The site on this target, a CdiI immunity protein domain-containing protein from Acidobacteriota, poses a mixed chemical problem. Acidic and basic side chains lie among aromatic ones, and loops offer backbone groups that need hydrogen-bond partners. A binder has to cover the greasy parts without stranding the polar ones.

Target sequence, possibly one domain of the protein: MLKRRAAVKKRYGRFFDQVSEILFRNDPIGINFEDNTDEYEPEVETILPRLSECNSHEDVLLVVHEEFRKWFNGDAGPRTNYTRISQEIWDAWQRSELKSKTWQ

Starting antibody Fv: VH: QVQLVQSGAEVVKPGASVKVSCKASGYIFGRATYHWVRQAPGQGLEWIGSIVLGKGNANYAQKFQGRATLTVDTSISTAYMELSRLRSDDTAVYYCTRWDFDPEVWMQVWGKGTTVTVSS VL: DIVMTQTPLSLSVTPGQPASISCKSSQSLEFSDGDTGVSWYLQKPGQSPQSLIYKLSNRFSGVPDRFSGSGSGTDFTLKISRVEAEDVGVYYCGQDYDSVKTFGSGTKVEIK

Here is the predicted structure of the unmutated complex.
Amino acid sequence: MLKRRAAVKKRYGRFFDQVSEILFRNDPIGINFEDNTDEYEPEVETILPRLSECNSHEDVLLVVHEEFRKWFNGDAGPRTNYTRISQEIWDAWQRSELKSKTWQ
Amino acid sequence: QVQLVQSGAEVVKPGASVKVSCKASGYIFGRATYHWVRQAPGQGLEWIGSIVLGKGNANYAQKFQGRATLTVDTSISTAYMELSRLRSDDTAVYYCTRWDFDPEVWMQVWGKGTTVTVSS
Amino acid sequence: DIVMTQTPLSLSVTPGQPASISCKSSQSLEFSDGDTGVSWYLQKPGQSPQSLIYKLSNRFSGVPDRFSGSGSGTDFTLKISRVEAEDVGVYYCGQDYDSVKTFGSGTKVEIK
């Protein structure tokens, strides 16, 4: 787990931290204690590799909700709880240098 | 290796409230939710509610909405369930169970239960 | 709240023989990604419940492989391939599909 997270952090650089901040600030599960800014890093780790498959905000919404469901089961809640989160991630992804790379 | 130690048996009068504690001890990992489940004598399991370890987001079964209150105190690794306006049919064993959100661990640990008897 | 209907209410089994317990939900428990939010629990006489199966068919650590879960949609089954004396107790199905969890009424398994 920690080895894979370190690899994803290295591959995605500051974008990892941007998405981590988006998830922490929005706190869809309620695990945020103000000081535990890395609390959603497991979800960031599994979301980021899937973003290259996304062609729209709606694709990101599906990916984000599916990954939260895998981590939290029914406590992830309905997909509509993730609309703002997925939009913020999509916007950050479109601005990132990572989106301009080849589709691999 | 995680253990849940629940508070001792309670005998209370109808109309009163009870607060049961559930302390997690031993080796504790990651992100979790505490669930409360009760079992009346000779009956099956009944889910009361859950609370996320964090800001304290809680969910309740419809039957307990407005009567049950779940809280956590992370500084002492303890979850609480308070049930108000007690009636004789609230007599039960109250279990806490901790469900981890780590798919590599994916563990559910149950406390030994706390007997609450509502008696006039 | 999602209703879980469990059958039979009790089951008497010869040691070494299979046992099968049915659970039916009031709505589909299938997530859009293919996972199913069904769990199974055992409460042995005089003990706290213990968790056996999560997400339809996954055994918790330490649960013997003679326990298997299956099903789809609203119909679910727990099978014990060869019942042993230590398997005596009350079995409950439950759902973790919704944020509000519910249990079946239980199935008492006894050795004949």
């Amino acid at each position: 787990m920690l080895k894979r997270r370190a690899a994803v952090k290295k591959r995605y650089g500051r974008f990892f931290d941007q998405v981590s901040e988006i998830l922490f600030r929005n706190d869809p599960i309620g695990i945020n204690f103000e000081d535990n800014t890395d609390e959603y890093e497991p979800e960031v780790e599994t979301i980021l590799p899937r973003l290259s498959e996304c062609n729209s905000h709606e694709d990101v919404l599906l990916v984000v909700h599916e990954e939260f469901r895998k981590w939290f089961n029914g406590d992830a809640g309905p997909r509509t709880n993730y609309t703002r989160i997925s939009q913020e991630i999509w916007d950050a992804w479109q601005r990132s240098e990572l989106k301009s790379k080849t589709w691999q | 290796q995680v253990q849940l130690v629940q508070s001792g048996a309670e005998v209370v009068k109808p109309g009163a409230s009870v607060k049961v504690s559930c302390k997690a001890s031993g080796y504790i990992f990651g992100r979790a939710t505490y669930h409360w489940v009760r079992q009346a004598p000779g009956q099956g399991l009944e889910w009361i509610g859950s609370i996320v370890l964090g800001k304290g987001n809680a969910n309740y079964a419809q039957k307990f909405q407005g009567r049950a209150t779940l809280t956590v105190d992370t500084s002492i690794s303890t979850a609480y369930m308070e049930l108000s306006r007690l009636r004789s049919d609230d007599t039960a064993v109250y279990y806490c169970t901790r469900w981890d959100f780590d798919p590599e661990v994916w563990m559910q640990v149950w406390g030994k239960g706390t007997t609450v008897t509502v008696s006039s | 709240d999602i209703v879980m209907t469990q059958t039979p209410l009790s089951l008497s089994v010869t040691p070494g023989q299979p046992a099968s317990i049915s659970c039916k939900s009031s709505q589909s428990l299938e997530f859009s990604d293919g996972d199913t939010g069904v769990s199974w629990y055992l409460q042995k006489p005089g003990q706290s419940p213990q968790s056996l199966i999560y997400k339809l068919s996954n055994r918790f650590s330490g649960v013997p492989d003679r326990f298997s879960g299956s099903g789809s949609g609203t119909d679910f089954t727990l099978k014990i391939s060869r019942v042993e004396a230590e398997d005596v107790g009350v079995y409950y199905c439950g759902q973790d599909y919704d944020s509000v969890k519910t249990f079946g009424s239980g199935t008492k398994v006894e050795i004949k």

HC and LC mark the binder's heavy and light chains, each numbered sequentially; residues without either label belong to the target. All structures and binding outcomes here are computational estimates, and none has been measured. Each candidate is compared with the working design, the best so far, which is initially the starting Fv.

## Candidate 1: HC position 31

HC R31S sends computed binding sharply down. In CDR-H1, HC Arg31 lies against Ile31, Glu39, Pro42 and Phe72, hydrogen-bonds to the Glu39 backbone and forms a salt bridge with Glu43. Serine has neither the reach nor the charge for that job, and the complex cannot be modelled reliably.

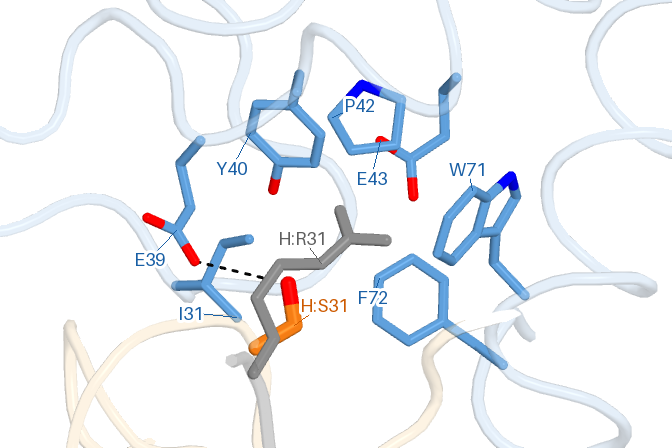
HC R31S near Glu39, Glu43 and Phe72, with the old side chain gray, the new one orange and target residues blue. These views use one predicted model apiece and draw its polar contacts as dashes; the discussion ignores those that don't recur across predictions.

## Candidate 2: HC position 54

With HC G54R, computed binding goes down. HC Gly54 in CDR-H2 only grazes Gly30, Ile31 and Phe33. Arginine rests on Gly30 and bonds to it backbone to backbone, while HC Lys55 loses its equivalent bond. Although HC Thr33 gains a hydrogen bond to Asp75, the arginine's charge finds no partner, which may explain the cost.

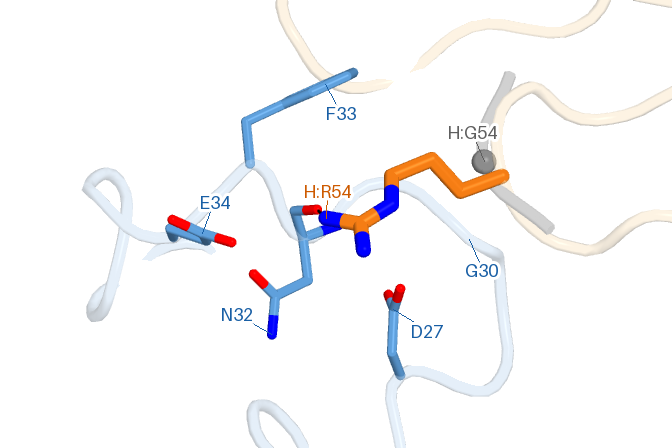
HC G54R near Gly30, Asn32 and Phe33, with the old binder laid onto the new pose.

## Candidate 3: HC 31 and 104, LC 99

Combining HC R31L, HC E104L and LC S99N takes computed binding far down, and no dependable pose emerges. HC Glu104 had touched Met1, and LC Ser99 had brushed Gly74 and Asp75. Losing the arginine's polar contacts is a plausible cause, though the substitutions cannot be separated.

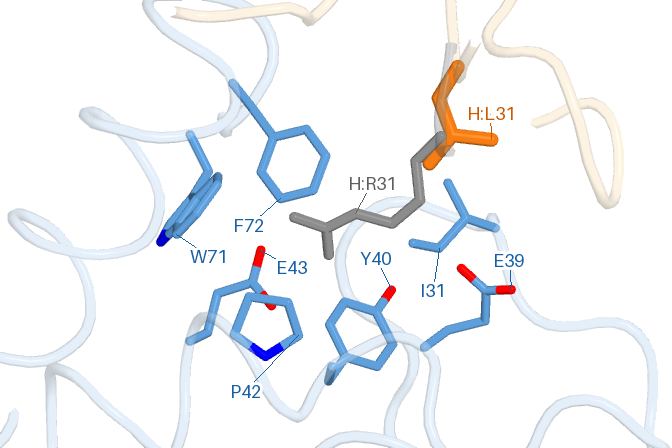
HC R31L near Ile31, Glu39 and Glu43.

## Candidate 4: LC position 55

LC K55R leaves computed binding about level. The CDR-L2 lysine lies against Asn73; arginine hydrogen-bonds to Asn73 and the Lys70 backbone and leans on Lys70. The extra bonds may only repay the cost of shedding water, and lysine stays.

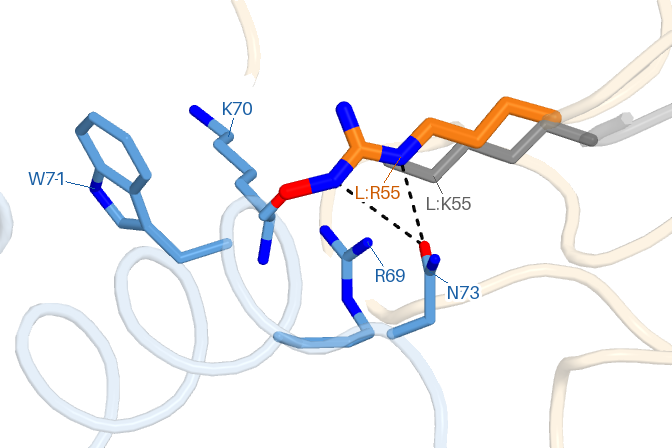
LC K55R beside Lys70 and Asn73.

## Candidate 5: HC position 54

Computed binding goes down with HC G54F. Unlike glycine, the ring packs against Phe33, but framework residue HC Thr74 loses that same contact, and the salt bridge from HC Lys55 to Asp27 disappears. The bulky ring appears to displace its neighbours.

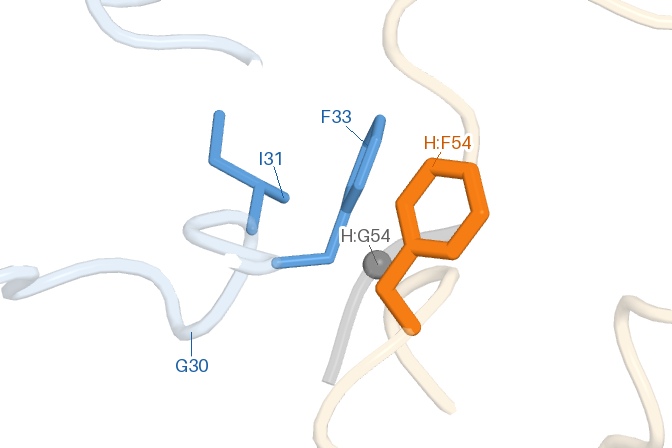
HC G54F beside Gly30, Ile31 and Phe33.

## Candidate 6: HC position 31

HC R31Y brings computed binding down, less steeply than serine did. Tyrosine could cover some of the nonpolar surface that arginine occupied, but cannot form the Glu43 salt bridge. The pose is too uncertain to check this.

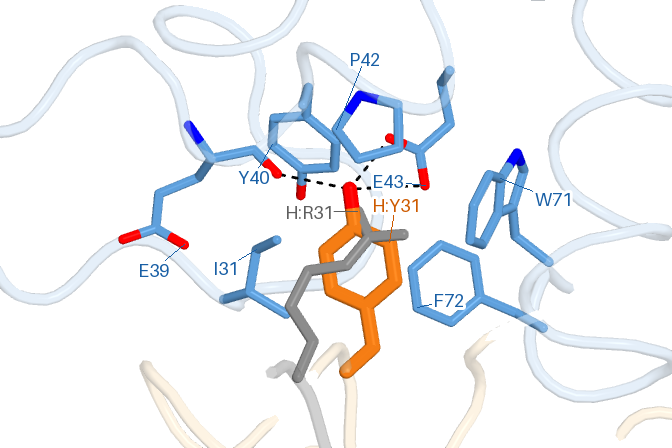
HC R31Y near Pro42, Glu43 and Phe72.

## Candidate 7: HC 104, LC 97 and 99

HC E104P, LC Y97F and LC S99F together leave computed binding essentially unchanged. Proline gives up Met1. In CDR-L3, where the old residues made only glancing contact, LC Phe97 engages Arg69, and LC Phe99 bonds to the Gly74 backbone and covers Gly77 and Pro78.

HC Thr33 and HC His35 gain hydrogen bonds to Asp75, but the bond from LC Asp96 to Asn73 and the Asp27 salt bridge are lost. Gains and losses seem to cancel, and the starting Fv remains the working design.

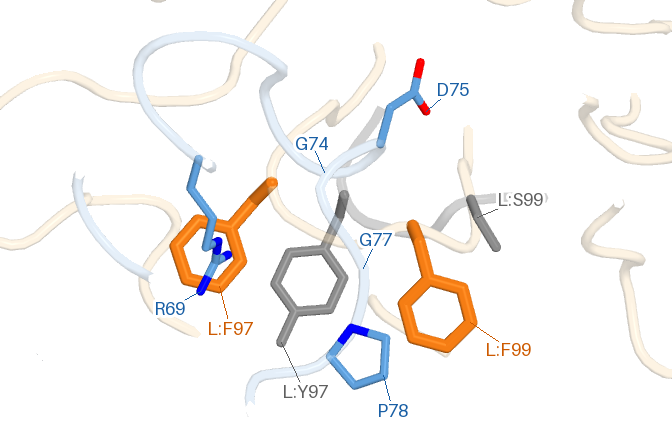
LC S99F and LC Y97F near Arg69, Gly74 and Pro78.

## Candidate 8: HC 30 and 52, LC 31

With HC G30T, HC V52S and LC F31L, computed binding goes up. HC Thr30 touches Phe33 and hydrogen-bonds to Glu39, where glycine had no lasting contact. HC Ser52 trades valine's packing on Ile29 for hydrogen bonds to the Ile29 and Gly30 backbone. LC Leu31 keeps the phenylalanine's contact with Arg69 but lets go of Asn73.

HC Thr33 and HC His35 also bond to Asp75, while HC Lys55 loses its Asp27 salt bridge and Asn32 contact. Small hydroxyl side chains plausibly suit this polar surface, but the credit is shared. All three substitutions enter the working design.

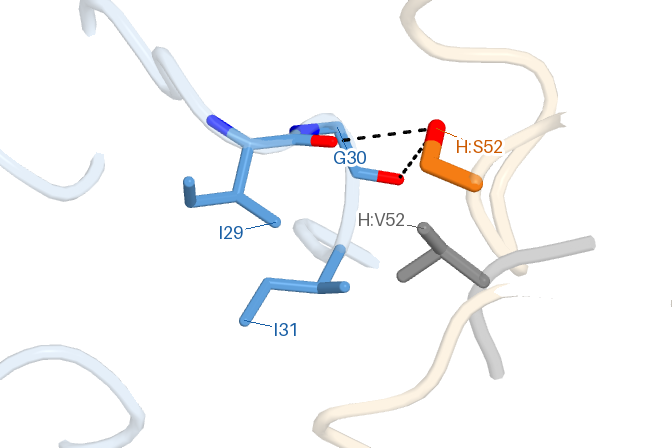
HC V52S beside Ile29, Gly30 and Ile31.

## Candidate 9: HC 52, LC 31 and 97

Computed binding goes down when HC S52N, LC L31M and LC Y97D are combined. Asparagine keeps the bond to Ile29 but not Gly30, and methionine loses leucine's hold on Arg69. LC Asp97 adds a salt bridge to Arg69 and the Asp27 bridge returns, yet HC Thr33 and HC His35 release Asp75. The new ion pairs apparently do not cover the losses.

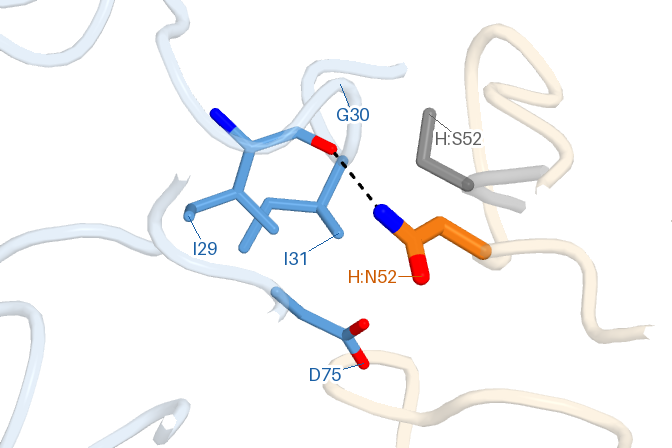
HC S52N near Ile29, Gly30 and Asp75.

## Candidate 10: LC position 32

LC S32N makes no appreciable difference to computed binding. Asparagine rests against Glu66, which the CDR-L1 serine only skimmed, but forms no hydrogen bond. This light contact seems worth little, so serine stays.

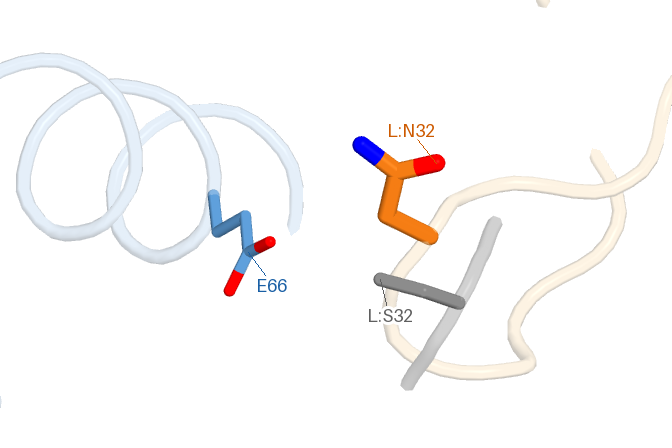
LC S32N beside Glu66.

## Candidate 11: HC position 54

HC G54N moves computed binding up. Asparagine retains the backbone bond to Gly30 that glycine makes in the working design, adds a hydrogen bond to the Asn32 backbone and packs against Phe33. HC Leu53 reaches Ile31, although HC Ser52 loses its hydrogen bonds and LC Asp96 loses a backbone bond to Asn73.

A compact amide may fit this loop better than arginine or phenylalanine, though those were tried with different neighbours. The substitution is carried forward.

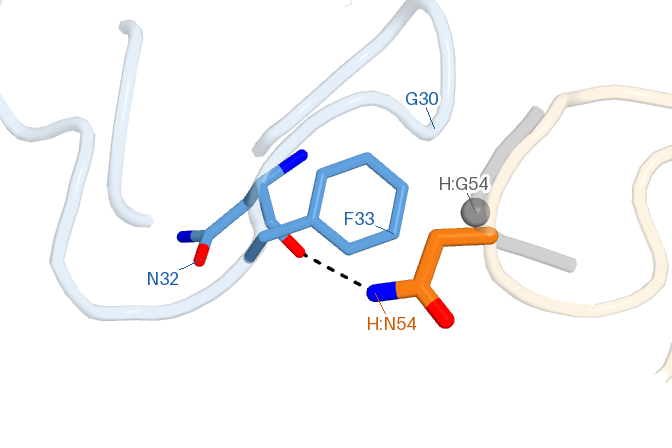
HC G54N beside Gly30, Asn32 and Phe33.

## Candidate 12: HC position 52

Restoring valine with HC S52V drives computed binding far down. Packing shifts from Gly30 to Ile29, HC Arg31 loses Ile31, and HC Thr33 loses Asp75. Serine was no longer hydrogen-bonding to the target here, so its advantage is probably its size: branched valine may keep the surrounding loops from seating.

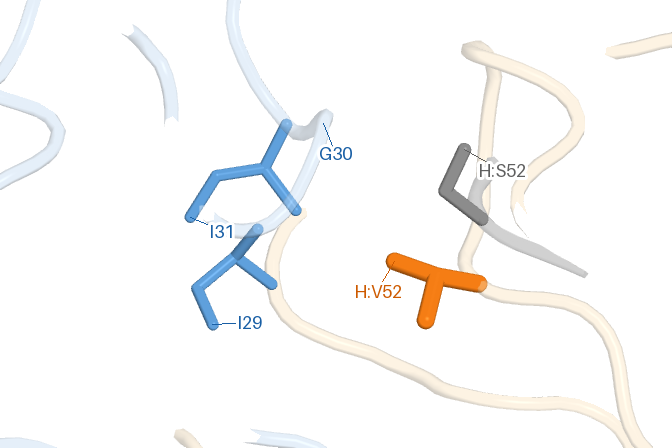
HC S52V beside Ile29, Gly30 and Ile31.

## Candidate 13: LC position 35

Computed binding goes up with LC D35Y. The CDR-L1 aspartate had no persistent contact, whereas tyrosine lies across Arg69, Lys70 and Asn73 and hydrogen-bonds to Asn73. An aromatic ring suits the long hydrocarbon stems of basic residues.

HC Trp106 gains Trp71 and LC Leu31 gains Glu66. These additions seem to outweigh LC Asp33 approaching the like-charged Glu67, HC Leu53 leaving Ile31, and LC Asp96 losing its bond to Asn73. Tyrosine joins the working design.

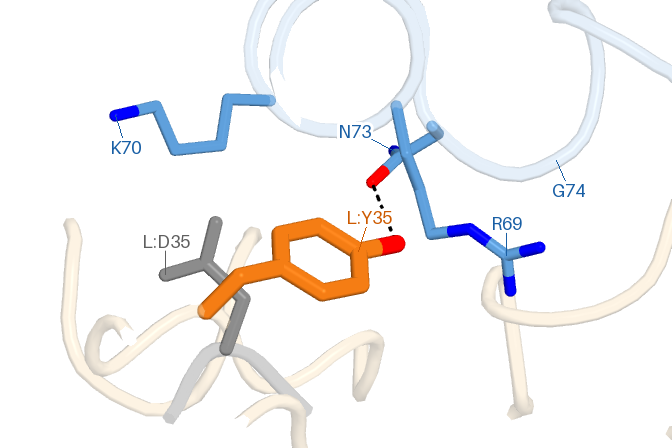
LC D35Y beside Arg69, Lys70 and Asn73.

## Candidate 14: HC 101 and 103, LC 99

HC F101V, HC P103M and LC S99Y together bring computed binding down. In CDR-H3, valine keeps Phe72 and adds Trp71, while methionine abandons proline's contacts with Pro42 and Trp71 for Met1. LC Tyr99 covers Gly77 and Pro78, more than serine did. Losing proline's rigidity or phenylalanine's surface could matter, but the contacts single out no cause.

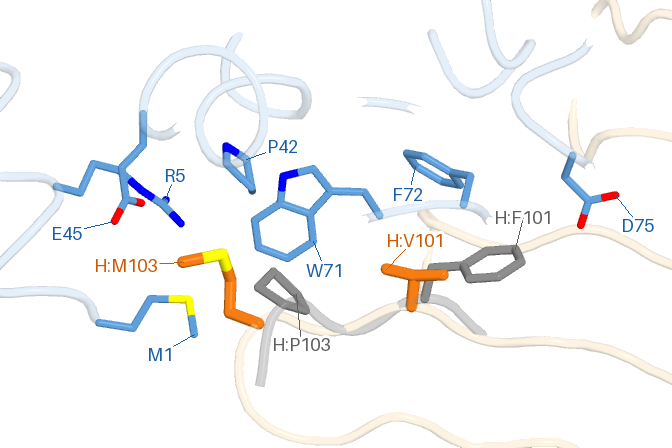
HC P103M and HC F101V near Met1, Pro42, Trp71 and Phe72.

## Candidate 15: HC 31, 33 and 52

Computed binding goes steeply down with HC R31D, HC T33D and HC S52L, and no trustworthy pose remains. The aspartates replace the partners of Glu43 and Asp75, so repulsion is likely. Leucine may also crowd Gly30, where serine sat.

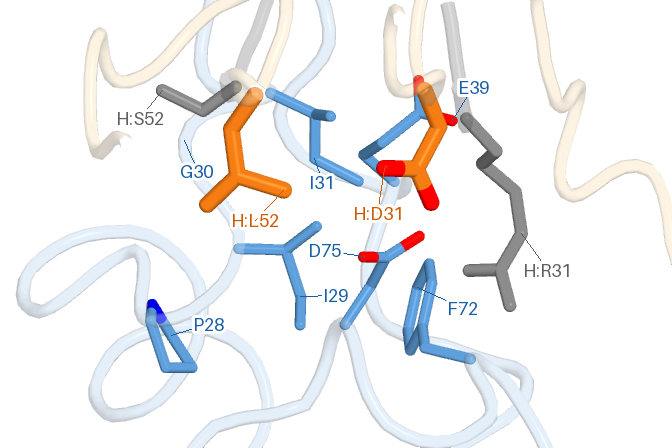
HC R31D and HC S52L near Gly30, Glu39 and Asp75, with the variant laid onto the earlier design's pose.

## Candidate 16: LC position 35

LC Y35V takes computed binding down. Valine scarcely reaches Lys70 and Asn73, and the contacts of HC Trp106 with Trp71 and LC Leu31 with Glu66 disappear. LC Lys55 and LC Asp96 pick up Asn73 without making up the difference. Tyrosine's benefit therefore seems to come from its ring and hydroxyl, beyond simply removing aspartate.

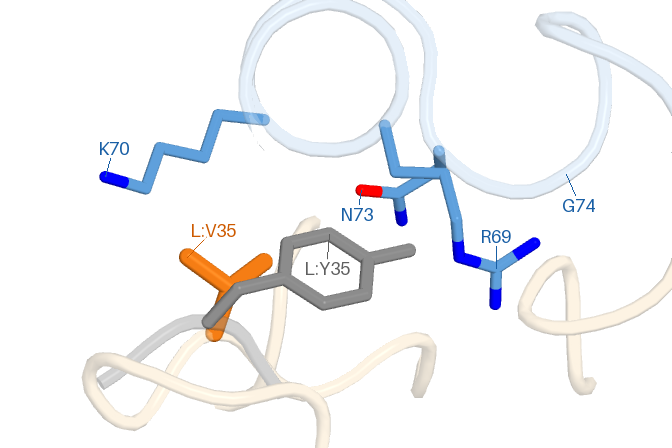
LC Y35V near Arg69, Lys70 and Asn73.

## Candidate 17: HC 30, 31 and 53

With HC T30G, HC R31E and HC L53I, computed binding goes far down and the pose becomes unreliable. Glycine removes the side chain that met Phe33 and Glu39, and isoleucine reshapes another Phe33 contact. Glutamate would face Glu39 and Glu43, a likely but unisolated source of repulsion.

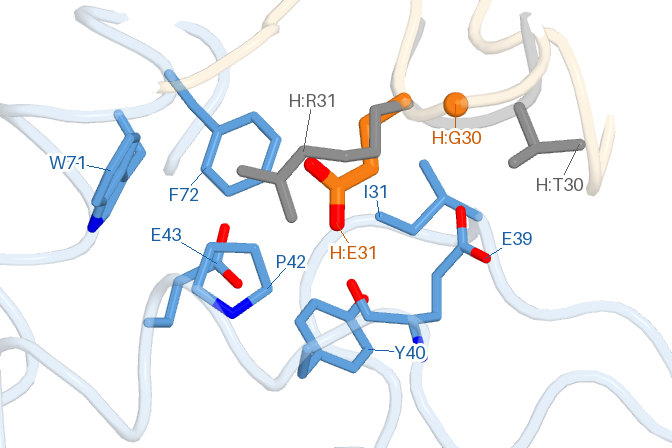
HC R31E and HC T30G near Glu39, Tyr40 and Glu43.

## Candidate 18: HC 31, LC 31 and 101

HC R31V, LC L31N and LC K101T send computed binding a long way down, with no credible pose. LC Leu31 had packed against Glu66 and Arg69, while LC Lys101 only grazed Asp75. The missing arginine is the leading suspect, given the earlier single substitutions.

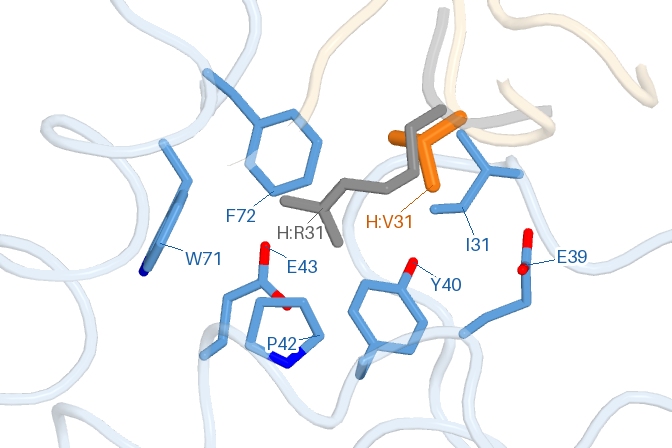
HC R31V near Glu39, Glu43 and Phe72.

## The resulting design

Candidate 13 is the best overall, with computed binding far above the start. It carries HC G30T, HC V52S, HC G54N, LC F31L and LC D35Y, and its interface is predicted with confidence.

Final sequence: VH: QVQLVQSGAEVVKPGASVKVSCKASGYIFTRATYHWVRQAPGQGLEWIGSISLNKGNANYAQKFQGRATLTVDTSISTAYMELSRLRSDDTAVYYCTRWDFDPEVWMQVWGKGTTVTVSS VL: DIVMTQTPLSLSVTPGQPASISCKSSQSLELSDGYTGVSWYLQKPGQSPQSLIYKLSNRFSGVPDRFSGSGSGTDFTLKISRVEAEDVGVYYCGQDYDSVKTFGSGTKVEIK

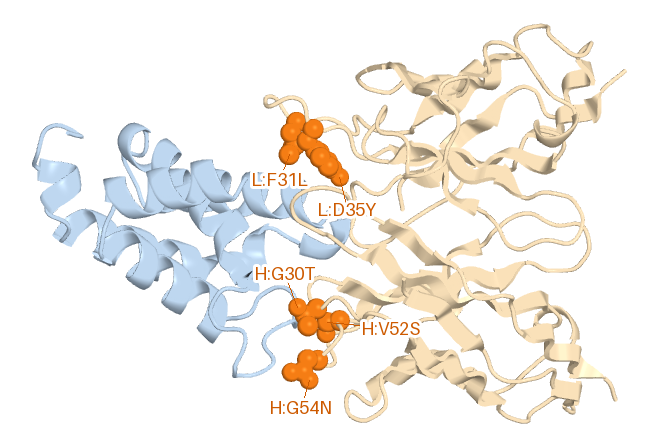
The whole final complex, with the target pale blue, the binder pale orange and side chains that differ from the start as orange spheres.

## What this target wants

The predictions favor arginine at HC 31, where a long, positive side chain spans nonpolar surface and reaches Glu43. Along the Ile29 to Phe33 loop they favor compact polar residues: serine at HC 52, asparagine at HC 54 and, less directly tested, threonine at HC 30. At LC 35 they favor tyrosine, spanning Arg69, Lys70 and Asn73.

In the model, HC Thr33 and HC His35 supply hydrogen bonds to Asp75, while HC Phe101, HC Pro103 and HC Trp106 cover the Trp71 and Phe72 patch, though none was tested alone. The predictions argue against replacing HC Arg31, adding bulk at HC 52, putting large side chains at HC 54, shrinking LC Tyr35, or facing the target's carboxylates with more acid.